Researcher: The target is Fe2+ transport system protein A from Bifidobacterium: MDTTPPAGPGTATPTRGPRTLAGCRAGDTVIVDGIDLDERHRFRLMELGLRAGVVIRVVQRSGFGGRVVARGPERIALDGGTARAIRVRISDDTEETTR

The starting antibody Fv, numbered sequentially along each chain, is: VH: EVQLVESGGGLVQPGGSLRLSCAASGFTFSNYYMNWVRQAPGKGLEWVGEIEVESEGYTTHYAESVKGRFTISRDDSKNSLYLQMNSLKTEDTAVYYCARGDDENLPHFWYNADKMPWGQGTTVTVSS VL: DIVMTQTPLSLSVTPGQPASISCKSSQSLLDWDGAAFLNWVLQKPGQSPQRLIYEASNRDSGVPDRFSGSGSGTDFTLKISRVEAEDVGVYYCMQTLGDITFGQGTKLEIK

This is the structural model for those sequences.
Amino acid sequence: MDTTPPAGPGTATPTRGPRTLAGCRAGDTVIVDGIDLDERHRFRLMELGLRAGVVIRVVQRSGFGGRVVARGPERIALDGGTARAIRVRISDDTEETTR
Amino acid sequence: EVQLVESGGGLVQPGGSLRLSCAASGFTFSNYYMNWVRQAPGKGLEWVGEIEVESEGYTTHYAESVKGRFTISRDDSKNSLYLQMNSLKTEDTAVYYCARGDDENLPHFWYNADKMPWGQGTTVTVSS
Amino acid sequence: DIVMTQTPLSLSVTPGQPASISCKSSQSLLDWDGAAFLNWVLQKPGQSPQRLIYEASNRDSGVPDRFSGSGSGTDFTLKISRVEAEDVGVYYCMQTLGDITFGQGTKLEIK
Repeated sequence: MDTTPPAGPGTATPTRGPRTLAGCRAGDTVIVDGIDLDERHRFRLMELGLRAGVVIRVVQRSGFGGRVVARGPERIALDGGTARAIRVRISDDTEETTR
Repeated sequence: EVQLVESGGGLVQPGGSLRLSCAASGFTFSNYYMNWVRQAPGKGLEWVGEIEVESEGYTTHYAESVKGRFTISRDDSKNSLYLQMNSLKTEDTAVYYCARGDDENLPHFWYNADKMPWGQGTTVTVSS
Repeated sequence: DIVMTQTPLSLSVTPGQPASISCKSSQSLLDWDGAAFLNWVLQKPGQSPQRLIYEASNRDSGVPDRFSGSGSGTDFTLKISRVEAEDVGVYYCMQTLGDITFGQGTKLEIK
């Protein structure tokens, strides 16, 4: 079926997009899939509105993998280490609403 | 021992091209974001650009002053970082340093005291 | 880009006296967790730059305790409690929250 990724060689194969926020480009809209930090840091991110299931947009890339993200009107500056700990996924609606 | 050694500098005319190399040793090169920084004679430090790691698609980012003229690349199998400089201008005259960025595997709350080792630099002179 | 402004740009100090260098950023350098992504770098004459301070106030390994960093948000200070001859060089503040940018540098000389 058209959703099956091809097996085989490395480059130019279809991918599911970036695995972490650190792999996102400015302009990307992604869903937080999980946060690989200890409980204290996860709770602090949750207080800022970042938790599994939340939709965010990457506004800016920075050095060392850092990202500034938008959640509504708010901007949140995330260092590279935090960005690498935030797992993301592409919305399933994006695949279904291909137009 | 962590080492970064730049090479490939020289004298070139305006409009010319030059390719710099940075040989890395003493660490797992493929895990690290890598940077180029330059310093014009008698001036301060200026960031040139960054290349990310394979897991991030080797994405590059550049200072506005060099966008469209410079290209950063890396070869993880050779532990090497490169800077291709095209359409060189006299204001590109500088010592060029490679500098190690963050390890992609370090958690947010871990800092390494030697997180940004620098090479010794290689000199690029752009003049008629 | 985040603009970094250092003052003074030059500093001449009698050995044994203190020195202080200010760095201001055009926007907060605090990340989501309150960590300051401000570093201090020293370039001694004829040498490559090397980091002295990370996260505004933490000394790198081997840096003498006469060096101290402080500040938060947009205002940062590097202090040397007793300047020694080996401290001569150019000091840069450097931010790593965004694309890396440096202050203009402060040249420290012994008079």

Modeller: All structures and binding effects here are computed predictions, not measurements.

Researcher: The first round is VH E104->V/VL D31->N. E104's backbone hydrogen-bonds to target R84, and D31 sits near target D79, a like charge. Is the target held more firmly?

Modeller: Yes, far more firmly in the prediction, and this becomes the working design. V104 keeps the backbone bond and rests against R84, while N31 hydrogen-bonds to D79's side chain and backbone. Replacing repulsion with hydrogen bonds probably helps, though either substitution could contribute.

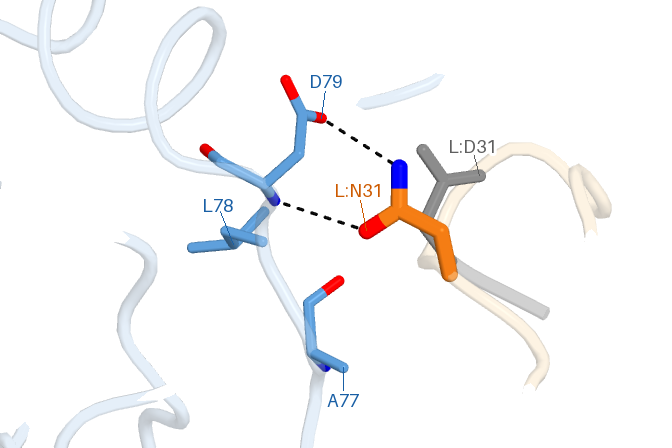
VL D31->N beside target A77, L78 and D79, with the old side chain gray, the new orange and target residues blue. Throughout, dashed lines are the polar contacts of just the one model drawn; the text follows the consensus of the predictions, so the two can differ.

Researcher: Imagine VL N31->D/VL W32->Y. N31 bonds to target D79; W32 nestles among target H41, R44, L45, L48 and L78 and hydrogen-bonds to D79 and T82. How would affinity compare?

Modeller: Predicted affinity is far lower. Tyrosine keeps much of the packing but loses H41 and those hydrogen bonds, while D31 again puts an acid beside D79. Both changes plausibly hurt.

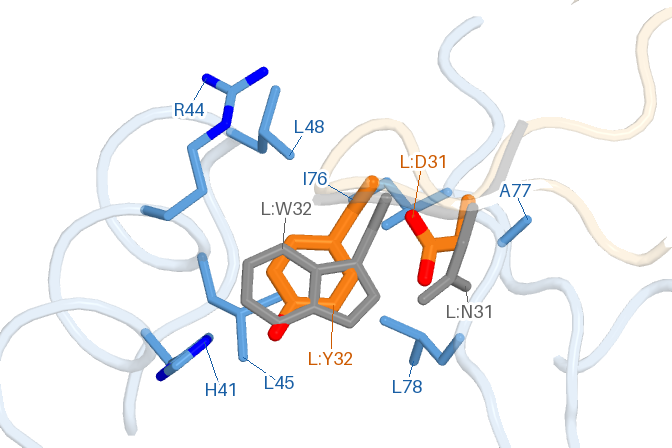
VL N31->D/VL W32->Y with target residues including H41, R44, L45 and L48.

Researcher: VH H108 touches target D79, and VL G98 grazes target G63. Is VH H108->Y/VL G98->Y better, worse or the same?

Modeller: About the same computationally, so neither is kept. Y108 meets target L37 and H41, and Y98 meets Q60 and V68. Losses elsewhere, including VH D103's backbone bond to target R84, may offset this.

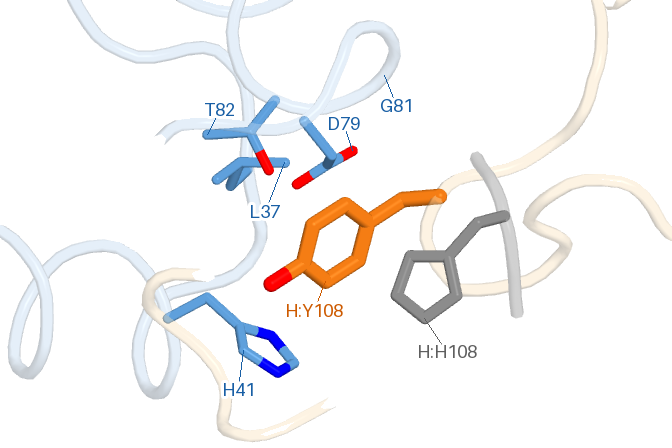
VH H108->Y near target L37, H41 and D79, with the old binder overlaid on the new pose.

Researcher: VL L30 only brushes target A77. Would ordering VL L30->D give me a better binder?

Modeller: No, an equivalent one is predicted, and leucine stays. Aspartate makes similarly faint contact, suggesting a peripheral position.

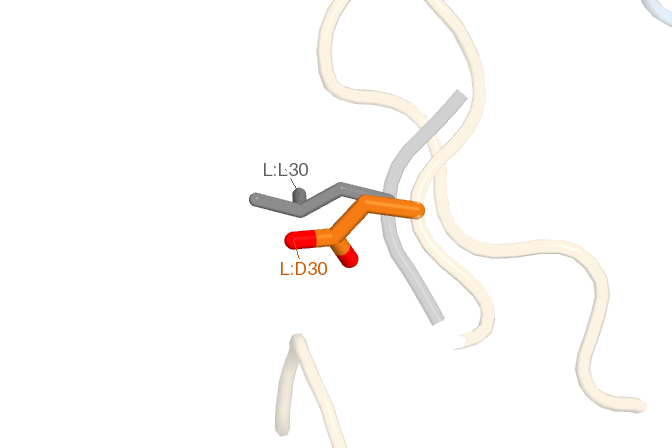
VL L30->D, with no target residue close enough to draw.

Researcher: VL D33 hydrogen-bonds through its backbone to target R44. Does VL D33->Q tighten the hold?

Modeller: No, modelled binding is far weaker. Glutamine bonds to target H41 instead, while VL N31 loses its bond to target D79's backbone. The loop may sit less well, and losing an acid near R44 may also cost.

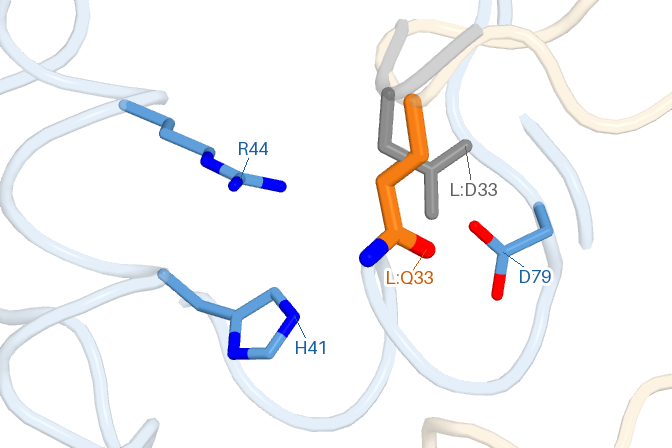
VL D33->Q with target H41, R44 and D79.

Researcher: VH H108 and VL F37 both lean on target D79. What happens to affinity with VH H108->Y/VL F37->G?

Modeller: It is predicted to fall sharply. Y108 packs broadly, including against target L37, H41 and T82, but G37 has no lasting contact. Since Y108 appears tolerated in round three, the missing phenyl ring is the likelier cause.

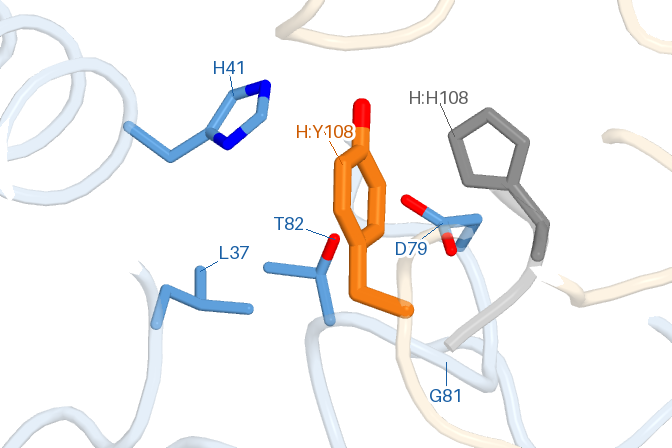
VH H108->Y near target L37, H41, D79 and T82, with the old binder overlaid on the new pose.

Researcher: VL A35 makes no consistent target contact. Is VL A35->S better, worse or the same?

Modeller: Better by prediction, and it joins the working design. Serine has no consistent contact either, so the contacts don't explain the gain.

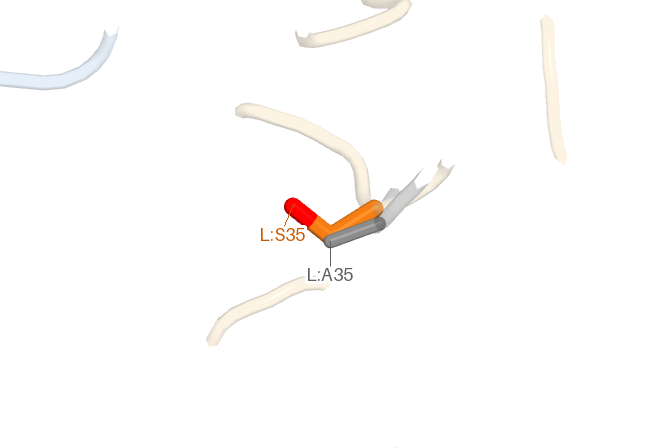
VL A35->S, with no target residue near enough to show.

Researcher: VH Y33 lies against target F64 and G65 and hydrogen-bonds to R84; VL F37 touches target A77 and D79. Would VH Y33->F/VL F37->I be a better binder?

Modeller: No, a far worse one is expected. F33 keeps the packing but lacks the hydroxyl for R84, and I37 loses steady contact. VH E52's salt bridge to target R67 also goes. Any of these could matter.

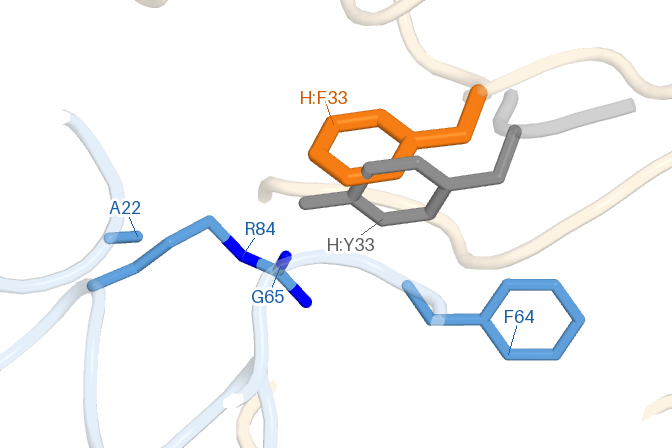
VH Y33->F with target A22, F64, G65 and R84.

Researcher: VL N31 bonds to target D79, and VL W32 to both D79 and T82. Does VL N31->D/VL W32->F bind more firmly?

Modeller: No, far less firmly, as computed. Phenylalanine touches the same neighbours but lacks the indole NH and loses tryptophan's bonds to D79 and T82. D31 still bonds to D79's backbone, but brings like charges together. Packing alone seems insufficient.

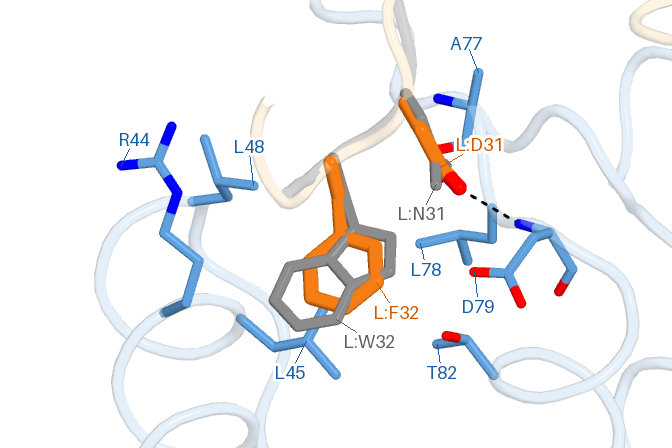
VL N31->D/VL W32->F near target R44, L45, D79 and T82, with the old binder overlaid on the new pose.

Researcher: Imagine VH Y33->F/VL F37->R, altering the tyrosine bonded to target R84 and the ring against target A77 and D79. How would affinity compare?

Modeller: Far lower, by prediction. F33 again loses the R84 bond. Arginine might seem suited to D79, yet it forms no salt bridge and merely grazes target F64. Position 37 appears to favor an aromatic ring over complementary charge.

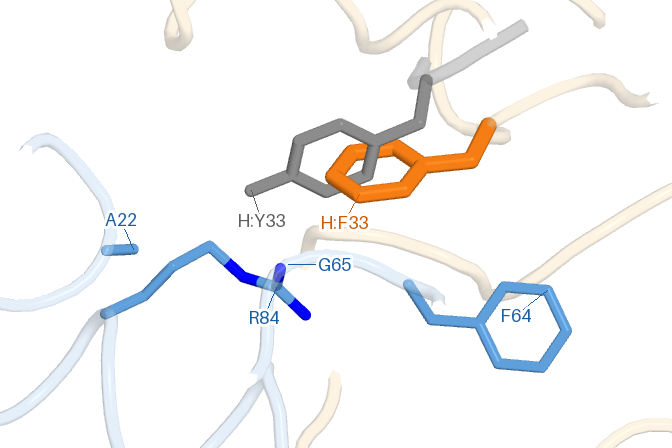
VH Y33->F beside target F64, G65 and R84.

Researcher: VH Y33 contacts target F64, G65 and R84, and VL N31 bonds to target D79. How does VH Y33->I/VL N31->Y fare?

Modeller: Predicted binding is far worse. I33 retains only F64, and Y31 touches D79 without hydrogen bonding. Lost polar contacts at both sites probably contribute.

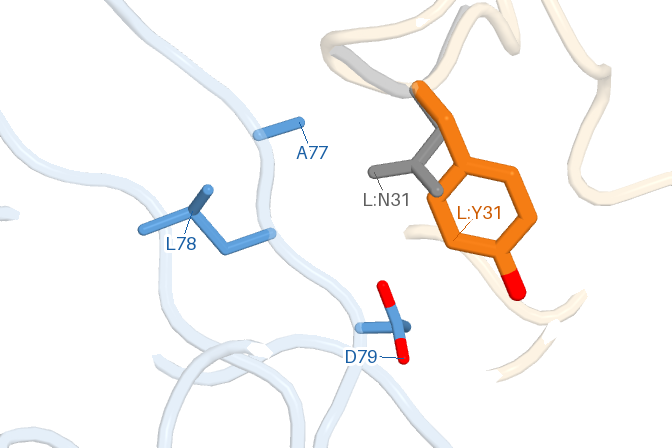
VL N31->Y with target A77, L78 and D79.

Researcher: Would ordering VH Y33->T/VH V104->E improve things? Y33 covers target F64 and G65, and both old residues touch target R84.

Modeller: No, it gives a worse predicted binder. E104 gains a salt bridge to R84, but T33 loses steady contact and VH E50 lets go of F64. The new charge pair apparently cannot compensate.

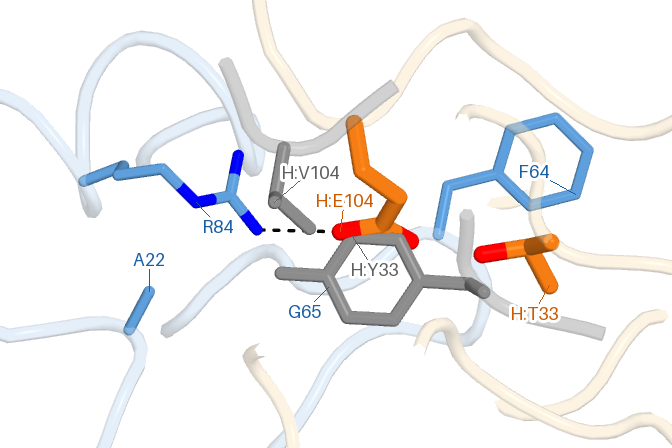
VH Y33->T/VH V104->E with target A22, F64, G65 and R84.

Researcher: VH D102 rests on target F64, and VL G98 skims target Q60 through G63. Does VH D102->P/VL G98->S hold the target more firmly?

Modeller: Yes, more firmly in the model, and both enter the working design. P102 still meets F64, S98 skims Q60 and R61, and VH Y111 gains a bond to F64's backbone. Proline may steady CDR-H3 and suit an aromatic neighbour, but its effect isn't separated from serine's.

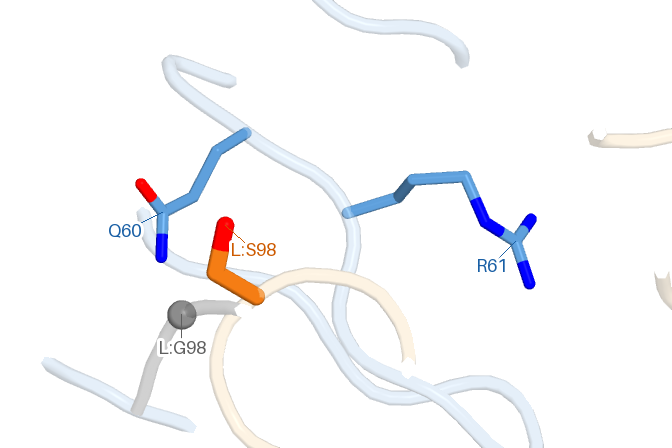
VL G98->S with target Q60 and R61.

Researcher: VL N31 bonds to target D79, while VL W32 spans the target's H41 to L48 helix face, L78 and T82. Where would VL N31->Y/VL W32->L leave affinity?

Modeller: Far lower, the prediction says. Leucine reaches only L45, and Y31 touches D79 without bonding. The smaller side chain at 32 probably leaves much of that surface uncovered.

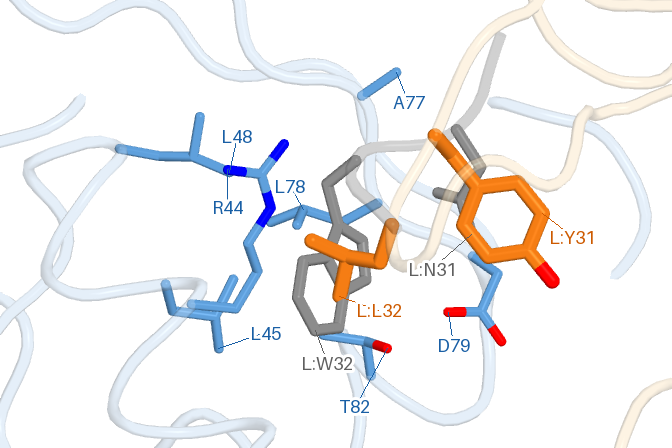
VL N31->Y/VL W32->L with target residues including L45, L48, D79 and T82.

Researcher: Is VH Y33->G/VL N31->D better, worse or the same? Y33 engages target F64, G65 and R84, and N31 bonds to target D79.

Modeller: Worse, as modelled. G33 has no lasting contact, and D31 faces D79 unbonded. The drop is milder than when D31 accompanies a W32 substitution, hinting that tryptophan matters in its own right.

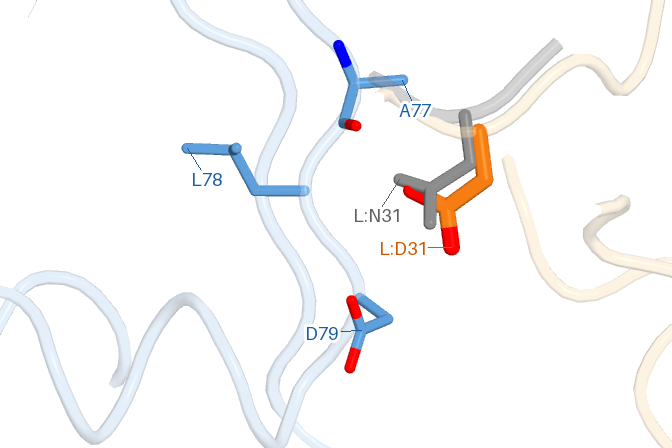
VL N31->D with target A77, L78 and D79.

Researcher: VH E56 touches target A22 and G23 and forms a salt bridge with R84. Would VH E56->H give me a better binder?

Modeller: No, an equivalent one is expected, so glutamate stays. Histidine keeps A22 and G23 without the salt bridge, suggesting that bridge is dispensable.

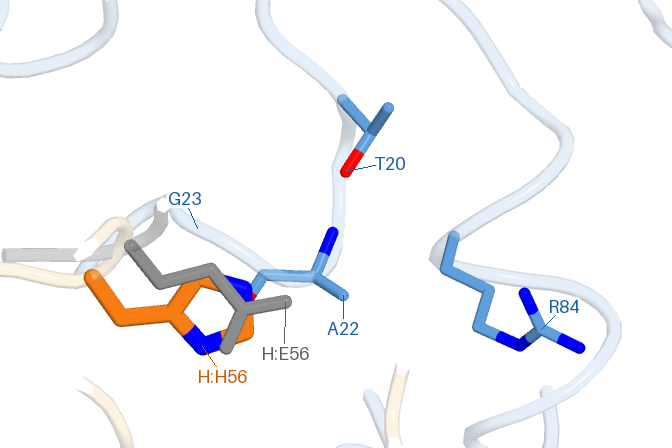
VH E56->H with target T20, A22, G23 and R84.

Researcher: Which design ranks highest overall?

Modeller: The one carrying VH D102->P/VH E104->V/VL D31->N/VL A35->S/VL G98->S, predicted to bind far better than the start: VH: EVQLVESGGGLVQPGGSLRLSCAASGFTFSNYYMNWVRQAPGKGLEWVGEIEVESEGYTTHYAESVKGRFTISRDDSKNSLYLQMNSLKTEDTAVYYCARGPDVNLPHFWYNADKMPWGQGTTVTVSS VL: DIVMTQTPLSLSVTPGQPASISCKSSQSLLNWDGSAFLNWVLQKPGQSPQRLIYEASNRDSGVPDRFSGSGSGTDFTLKISRVEAEDVGVYYCMQTLSDITFGQGTKLEIK

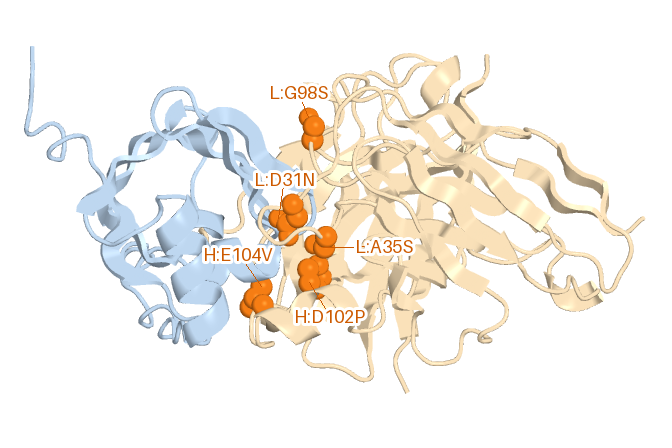
The whole final complex, with the target pale blue, the binder pale orange and side chains differing from the start as orange spheres.

Researcher: What does this target want from a binder?

Modeller: Around target D79 and the neighbouring helix, the predictions favor a CDR-L1 with a neutral hydrogen-bonding asparagine at VL 31, tryptophan at 32 for broad packing and hydrogen bonding, aspartate at 33 and phenylalanine at 37. Serine at VL 35 helps for unexplained reasons.

Around target F64 and R84, they favor tyrosine at VH 33, offering both ring and hydroxyl, with nonpolar proline at VH 102 and valine at VH 104. VL 30 and VH 56 tolerate the alternatives tried.

They disfavor an acid or bulky ring at VL 31, glutamine at VL 33, smaller side chains at VL 32 or VH 33, and losing the ring at VL 37. Most of these preferences come from paired substitutions, so individual contributions remain inferences.